# Side-chain replacements in a minibinder for an ArsR/SmtB regulator

How can a small protein grip a surface where oily side chains lie among charged and polar ones? It has to cover the former without stranding the latter away from water or a bonding partner. That is the problem posed by this site on a metalloregulator ArsR/SmtB family transcription factor from Eubacteriales.

Target sequence: MKTFFALPVNLTNMSILFKALGDETRLGILWMLMNEDLCVGDLADRMSMSKSSISHQLRVLRSVQLVKRRRAGKKIFYAIKDEKQRAFLINIYGSQIEINQIVSSGEGCTSDY

Starting binder, a helical miniprotein of 93 residues: PSERERRILKLFLRIAKAIQDFFSGEFPFFDKVLNRLKRIVRRFLKTGEATEEDLELLKNFLEFLKANVPEATPLIQALEEIIKFFEKAIASQ

All structures and effects on binding here are a computer model's estimates, not measurements. Each variant is made from the baseline, the best design so far, and compared with it.

## E56F

Q: The binder's Glu56, in helix 3, rests against the target's Met1. What happens with phenylalanine there?

A: Predicted binding is essentially unchanged, and the baseline stays. Phe56 rests on the same methionine, apparently offering no more than glutamate does. Elsewhere, the binder's Glu71 forms a salt bridge with the target's Lys19.

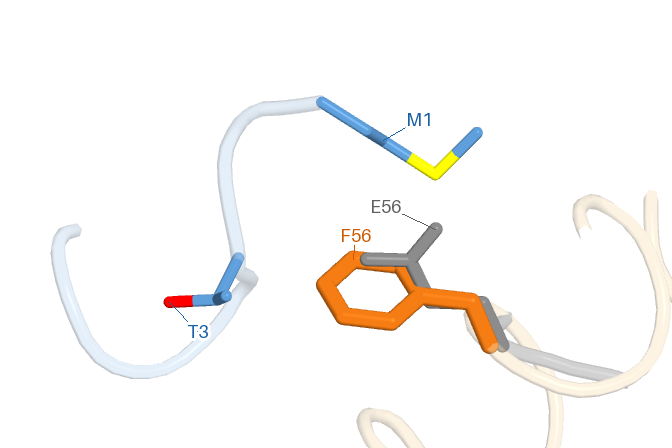
E56F near the target's Met1 and Thr3, with the old side chain gray, the new one orange and target residues blue. In every panel, a dashed line is a polar contact in that particular model; the text goes by what most predictions agree on, which may be fewer bonds.

## R4Y

Q: In helix 1, the binder's Arg4 lies against the target's Ile102. How does tyrosine compare?

A: Predicted binding is much weaker. Tyr4 still meets Ile102, and the binder's Glu71 again pairs with the target's Lys19, so the contacts do not explain the loss. Arginine's charge or flexibility may matter here.

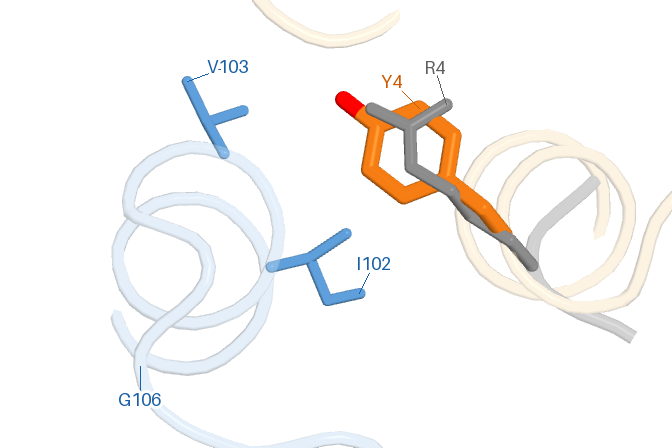
R4Y with the target's Ile102, Val103 and Gly106.

## R36Y

Q: The binder's Arg36, in helix 2, has no lasting contact with the target. What does tyrosine do in its place?

A: It is predicted to be tolerated, without displacing the baseline. Tyr36 finds no steady partner either, which probably explains the indifference. The Glu71 salt bridge reappears, and the binder's Ile19 and Phe30 reach the target's Met14 and Leu11, respectively, to no net benefit.

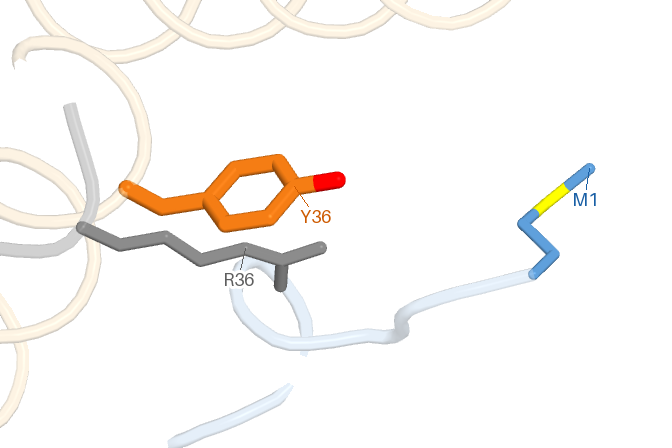
R36Y near the target's Met1.

## A78I

Q: Ala78, in the binder's helix 4, only grazes the target's Ile99. What comes of the larger isoleucine?

A: The replacement is predicted to be severely damaging. Ile78 does nestle against Ile99, so the contact alone would suggest a gain. Perhaps the branched side chain crowds its neighbours or suits the helix less well than alanine.

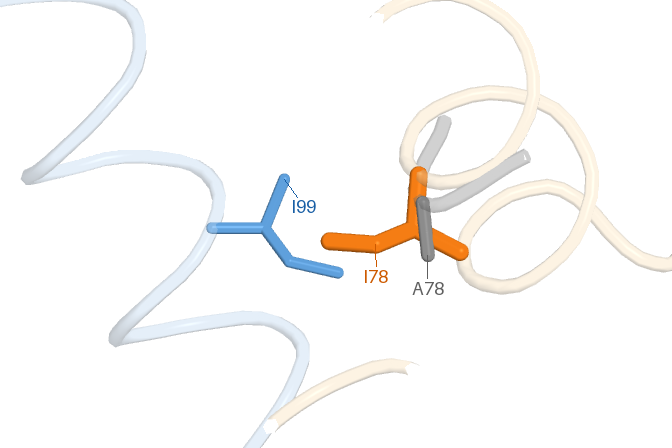
A78I beside the target's Ile99.

## E26L

Q: From the loop after helix 1, the binder's Glu26 hydrogen-bonds to the target's Asn13. How does leucine fare?

A: Predicted binding is weaker. Leu26 has no polar group to accept the bond and hardly reaches Asn13, the likely reason for the decline. The binder's Ile19 gains contact with the target's Met14 and the Glu71 salt bridge forms, but these do not compensate.

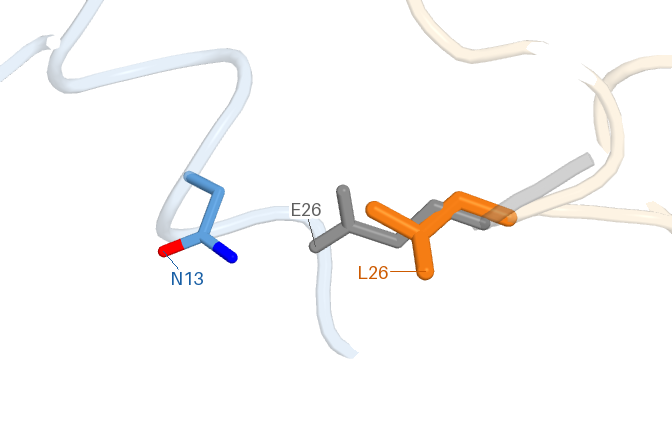
E26L beside the target's Asn13.

## P74N

Q: Pro74, in the binder's helix 4, sits against the target's Gln96. What follows from asparagine?

A: A large loss of binding is predicted. Yet Asn74 keeps that contact and forms hydrogen bonds with the target's Ser95 and Gln96, the latter involving the backbone. The binder's Thr73 also bonds to Gln96, and its Ile8 meets the target's Ile99. The binder's Arg14 trades a hydrogen bond to the target's Asn91 for a salt bridge with Glu98. Proline's rigid, nonpolar ring may be worth more than these added polar contacts, which must compete with water.

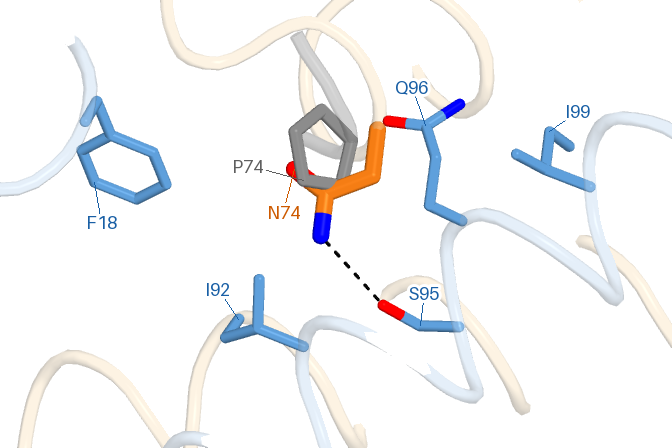
P74N among the target's Phe18, Ile92, Ser95, Gln96 and Ile99.

## V69R

Q: The binder's Val69, in the loop before helix 4, touches the target's Leu11, Met14 and Ser15. What is the effect of arginine?

A: This is predicted to be highly damaging. The complex cannot be modelled with confidence, so no new contacts can be described. A long, charged side chain plausibly fits poorly where a compact valine meets a largely oily patch.

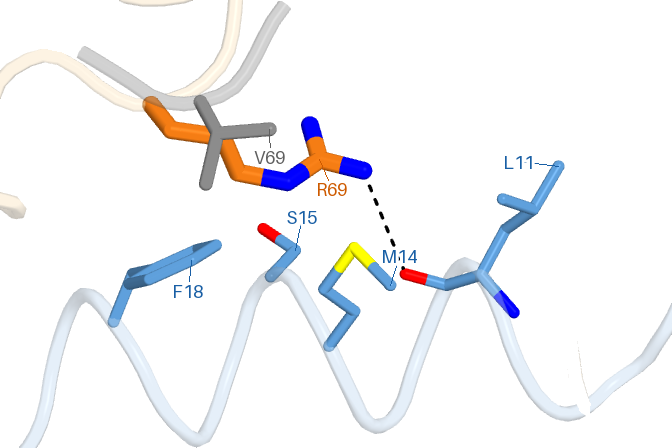
V69R with the target's Leu11, Met14, Ser15 and Phe18.

## F27I

Q: Phe27, in the binder's loop after helix 1, covers the target's Leu11 and Met14. How does isoleucine do?

A: The variant has weaker predicted binding. Ile27 merely brushes the target's Asn10 and Met14. Nearby, the binder's Phe22, Glu26 and Phe29 lose their respective contacts with the target's Gln85, Asn13 and Phe4. The ring's reach seems both to cover the patch and to steady its neighbours.

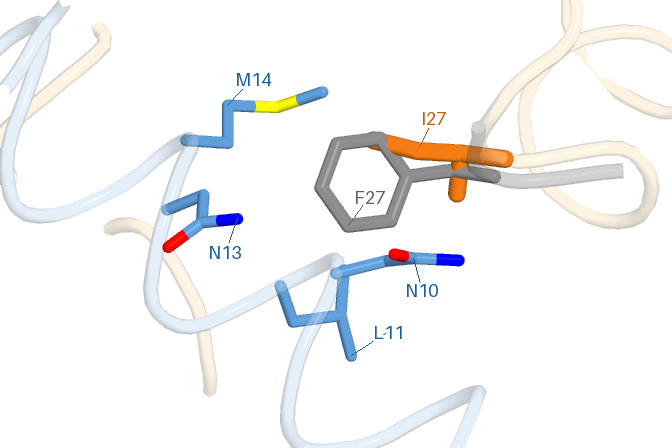
F27I near the target's Asn10, Leu11, Asn13 and Met14.

## R14G

Q: In helix 1, the binder's Arg14 leans on the target's Asn91 and hydrogen-bonds to it. What if glycine takes over?

A: The replacement is predicted to be damaging. Gly14 scarcely touches Asn91, and the binder's Phe29 loses the target's Phe4. Removing the side chain probably costs surface contact, and glycine also tends to loosen a helix.

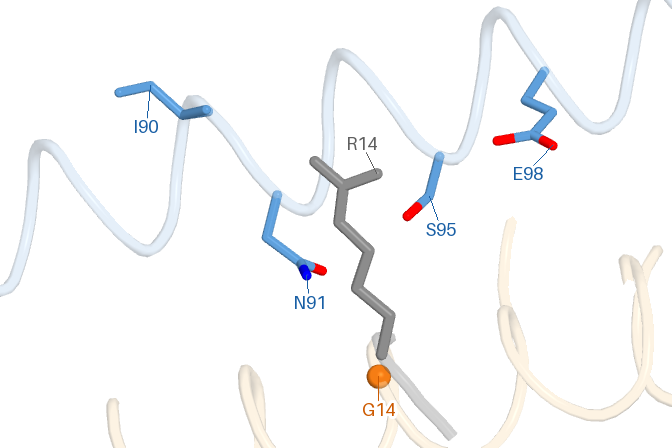
R14G with the target's Ile90, Asn91, Ser95 and Glu98.

## F22Y

Q: The binder's Phe22, in helix 1, sits among the target's Leu17, Lys84, Gln85 and Phe88, with a backbone hydrogen bond to Lys84. What does tyrosine's extra hydroxyl do?

A: Predicted binding is stronger, and F22Y enters the baseline. Tyr22 keeps all those contacts and adds a hydrogen bond to Gln85, while the binder's Phe30 picks up the target's Leu11. The likely advantage is that tyrosine serves both the oily and the polar parts of this pocket.

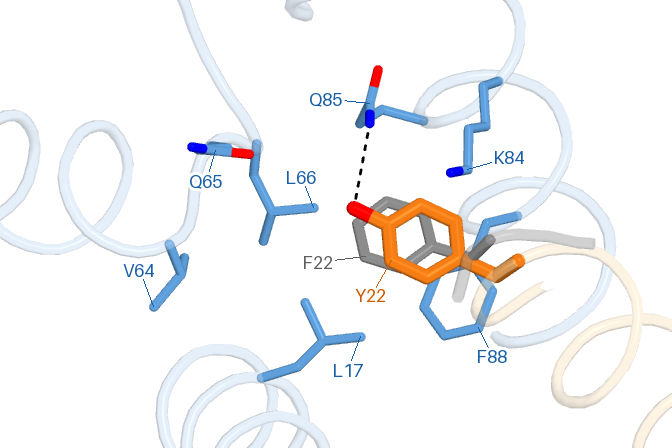
F22Y among the target's Leu17, Lys84, Gln85 and Phe88.

## L11E

Q: Leu11, in the binder's helix 1, lies across the target's Ser95, Glu98 and Ile99. How does glutamate behave there?

A: Binding is predicted to weaken. Glu11 holds no steady contact, the binder's Arg4 and Arg7 both leave the target's Ile102, and Arg7 loses its salt bridge to Glu98. New contacts from the binder's Ile15 and Pro74 to the target's Ile92 and Tyr93, respectively, do not make up for this. The acid is probably repelled by Glu98 and is poor cover for Ile99.

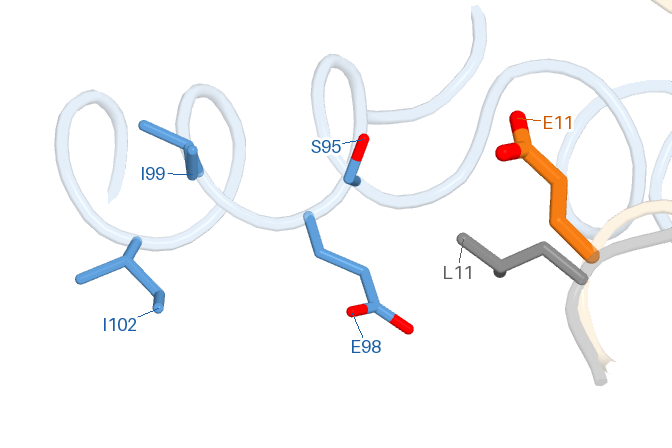
L11E with the target's Ser95, Glu98, Ile99 and Ile102.

## Y22L

Q: The binder's Tyr22 contacts the target's Leu17, Lys84, Gln85 and Phe88, hydrogen-bonding to Lys84 and Gln85. What happens with leucine?

A: Leucine is predicted to be damaging. It retains contact with Lys84, Gln85 and Phe88 but loses Leu17 and both hydrogen bonds. The binder's Ala18 also leaves the target's Ile92, although its Arg36 and Leu57 reach the target's Met1. Oiliness without the ring's size and shape appears insufficient.

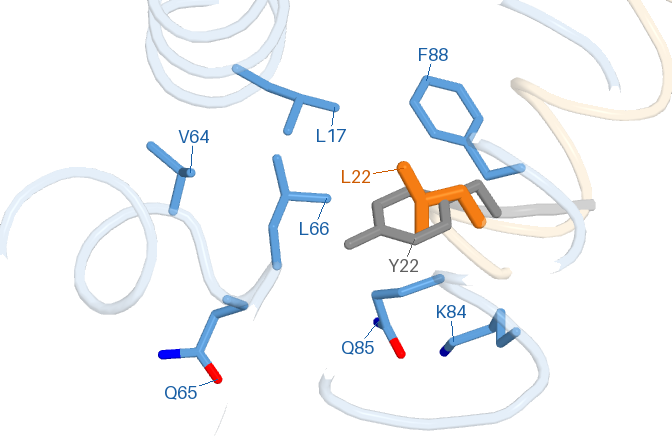
Y22L among the target's Leu17, Lys84, Gln85 and Phe88.

## Y22D

Q: What about aspartate in place of the binder's Tyr22, whose ring sits between the target's Leu17, Lys84, Gln85 and Phe88?

A: Much weaker binding is predicted, and the model finds no reliable arrangement for the complex. Despite the nearby lysine, a short acid presumably leaves the pocket unfilled and puts a charge beside oily side chains.

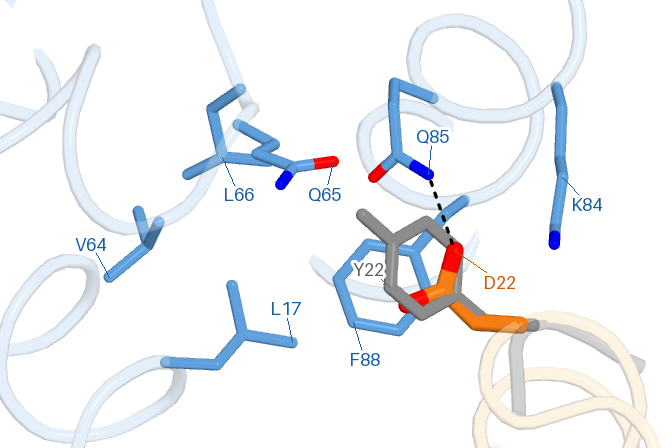
Y22D with the target's Leu17, Lys84, Gln85 and Phe88.

## F30L

Q: Phe30, in the binder's helix 2, touches the target's Leu11 and Met14. How does leucine compare?

A: The replacement is predicted to be tolerated, and the baseline keeps phenylalanine. Leu30 holds Met14 but not Leu11, while the binder's Phe23 gains the target's Asn13. A smaller hydrophobic side chain seems enough, perhaps because other binder residues also cover the target's Leu11.

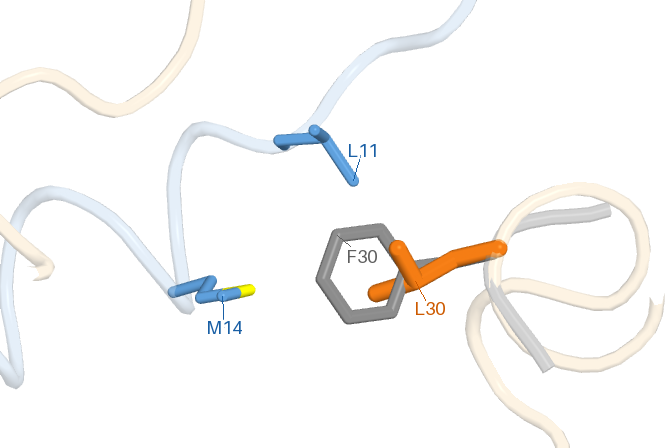
F30L beside the target's Leu11 and Met14.

## N60E

Q: In helix 3, the binder's Asn60 rests on the target's Phe5. What does glutamate bring?

A: It is predicted to be advantageous, so N60E joins F22Y in the baseline. Glu60 rests on the same ring. Farther off, the binder's Arg4 hydrogen-bonds to the backbone of the target's Ile102, and its Ile15 meets the target's Ile92. The local contact does not explain the gain, though glutamate's greater preference for helices may contribute.

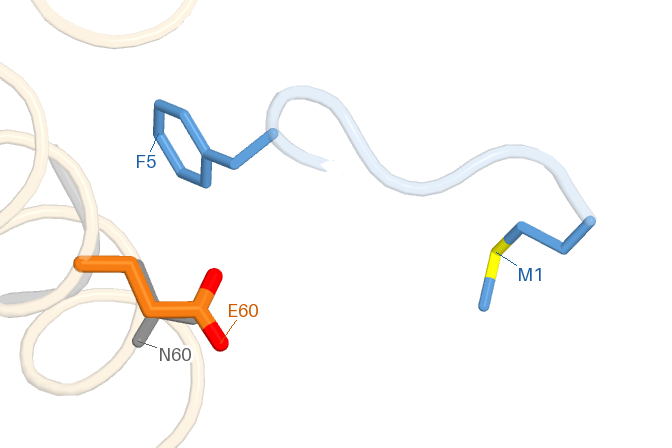
N60E near the target's Met1 and Phe5.

## S24P

Q: The binder's Ser24, in the loop after helix 1, has no steady partner on the target. What is the effect of proline?

A: Predicted binding stays about level, and the baseline keeps serine. Pro24 also remains clear of the target, and the loop apparently accepts its stiffness. The binder's Phe23 gains the target's Asn13, while its Arg4 loses the hydrogen bond to the backbone of the target's Ile102.

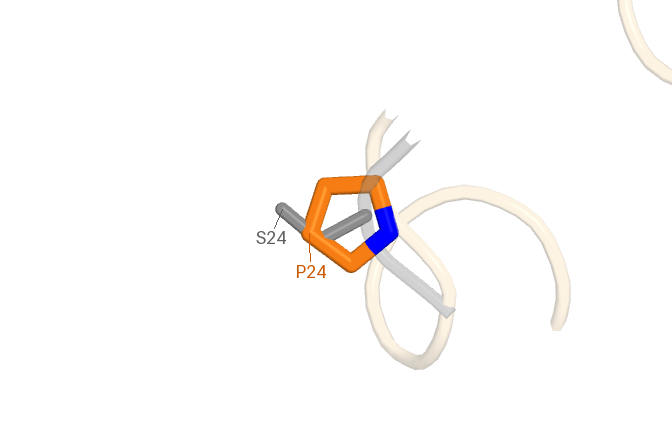
S24P, with no target residue close enough to be drawn.

## Y22P

Q: How does proline fare in place of the binder's Tyr22, the helix 1 residue that meets the target's Leu17, Lys84, Gln85 and Phe88?

A: Predicted binding falls sharply. Pro22 touches the last three but loses Leu17 and both hydrogen bonds. The binder's Phe23 shifts from the target's Met14 to Phe88, and its Ile15 and Glu26 lose the target's Ile92 and Asn13, respectively. Its Asn68 and Gln77 gain the target's Leu11 and Ile99. Proline probably both underfills the pocket and distorts the helix.

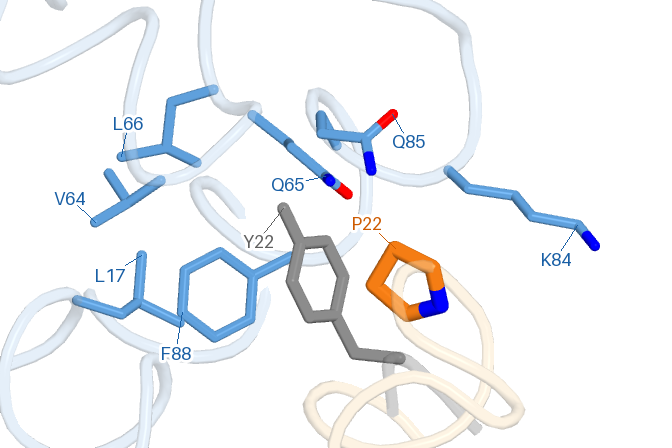
Y22P among the target's Leu17, Lys84, Gln85 and Phe88.

## What this target wants from a binder

The best design carries F22Y+N60E. Its predicted binding is much stronger than the starting design's, and its interface is modelled with confidence.

Final sequence: PSERERRILKLFLRIAKAIQDYFSGEFPFFDKVLNRLKRIVRRFLKTGEATEEDLELLKEFLEFLKANVPEATPLIQALEEIIKFFEKAIASQ

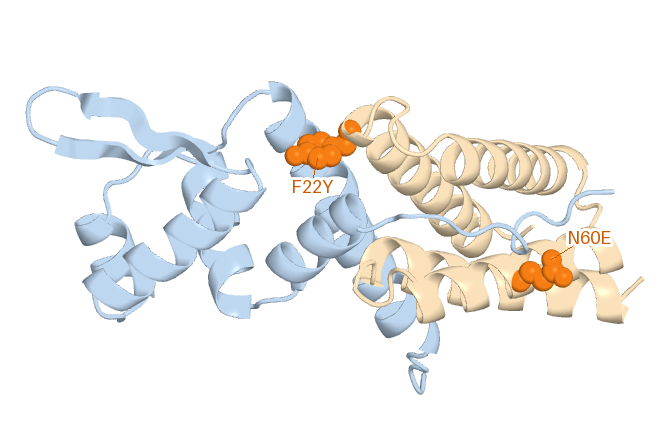
The whole final complex, with the target pale blue, the binder pale orange and the side chains that differ from the start as orange spheres.

The predictions favor an aromatic ring at binder position 22, preferably tyrosine, which fits against the target's Leu17 and Phe88 while bonding to Gln85. They also favor hydrophobic cover for the target's Leu11 and Met14, supplied by the binder's Phe27, Val69 and either phenylalanine or leucine at position 30. The binder's Leu11 suits the target's Ile99.

Among polar residues, the predictions favor keeping the binder's Arg4 by the target's Ile102, Arg14 by Asn91 and Glu26 by Asn13. Glutamate is preferred to asparagine at binder position 60, where it joins the binder's Phe29, Val33, Leu57, Phe61 and Phe64 around the target's Phe5. In helix 4, the binder's Pro74 and small Ala78 are best retained, while its positions 24, 36 and 56 accept the replacements tried.

The predictions argue against charges at binder positions 11, 22 and 69, and against shrinking the rings at 22 and 27. They also discourage judging a replacement by added contacts alone, since both A78I and P74N gain contacts yet have much weaker predicted binding.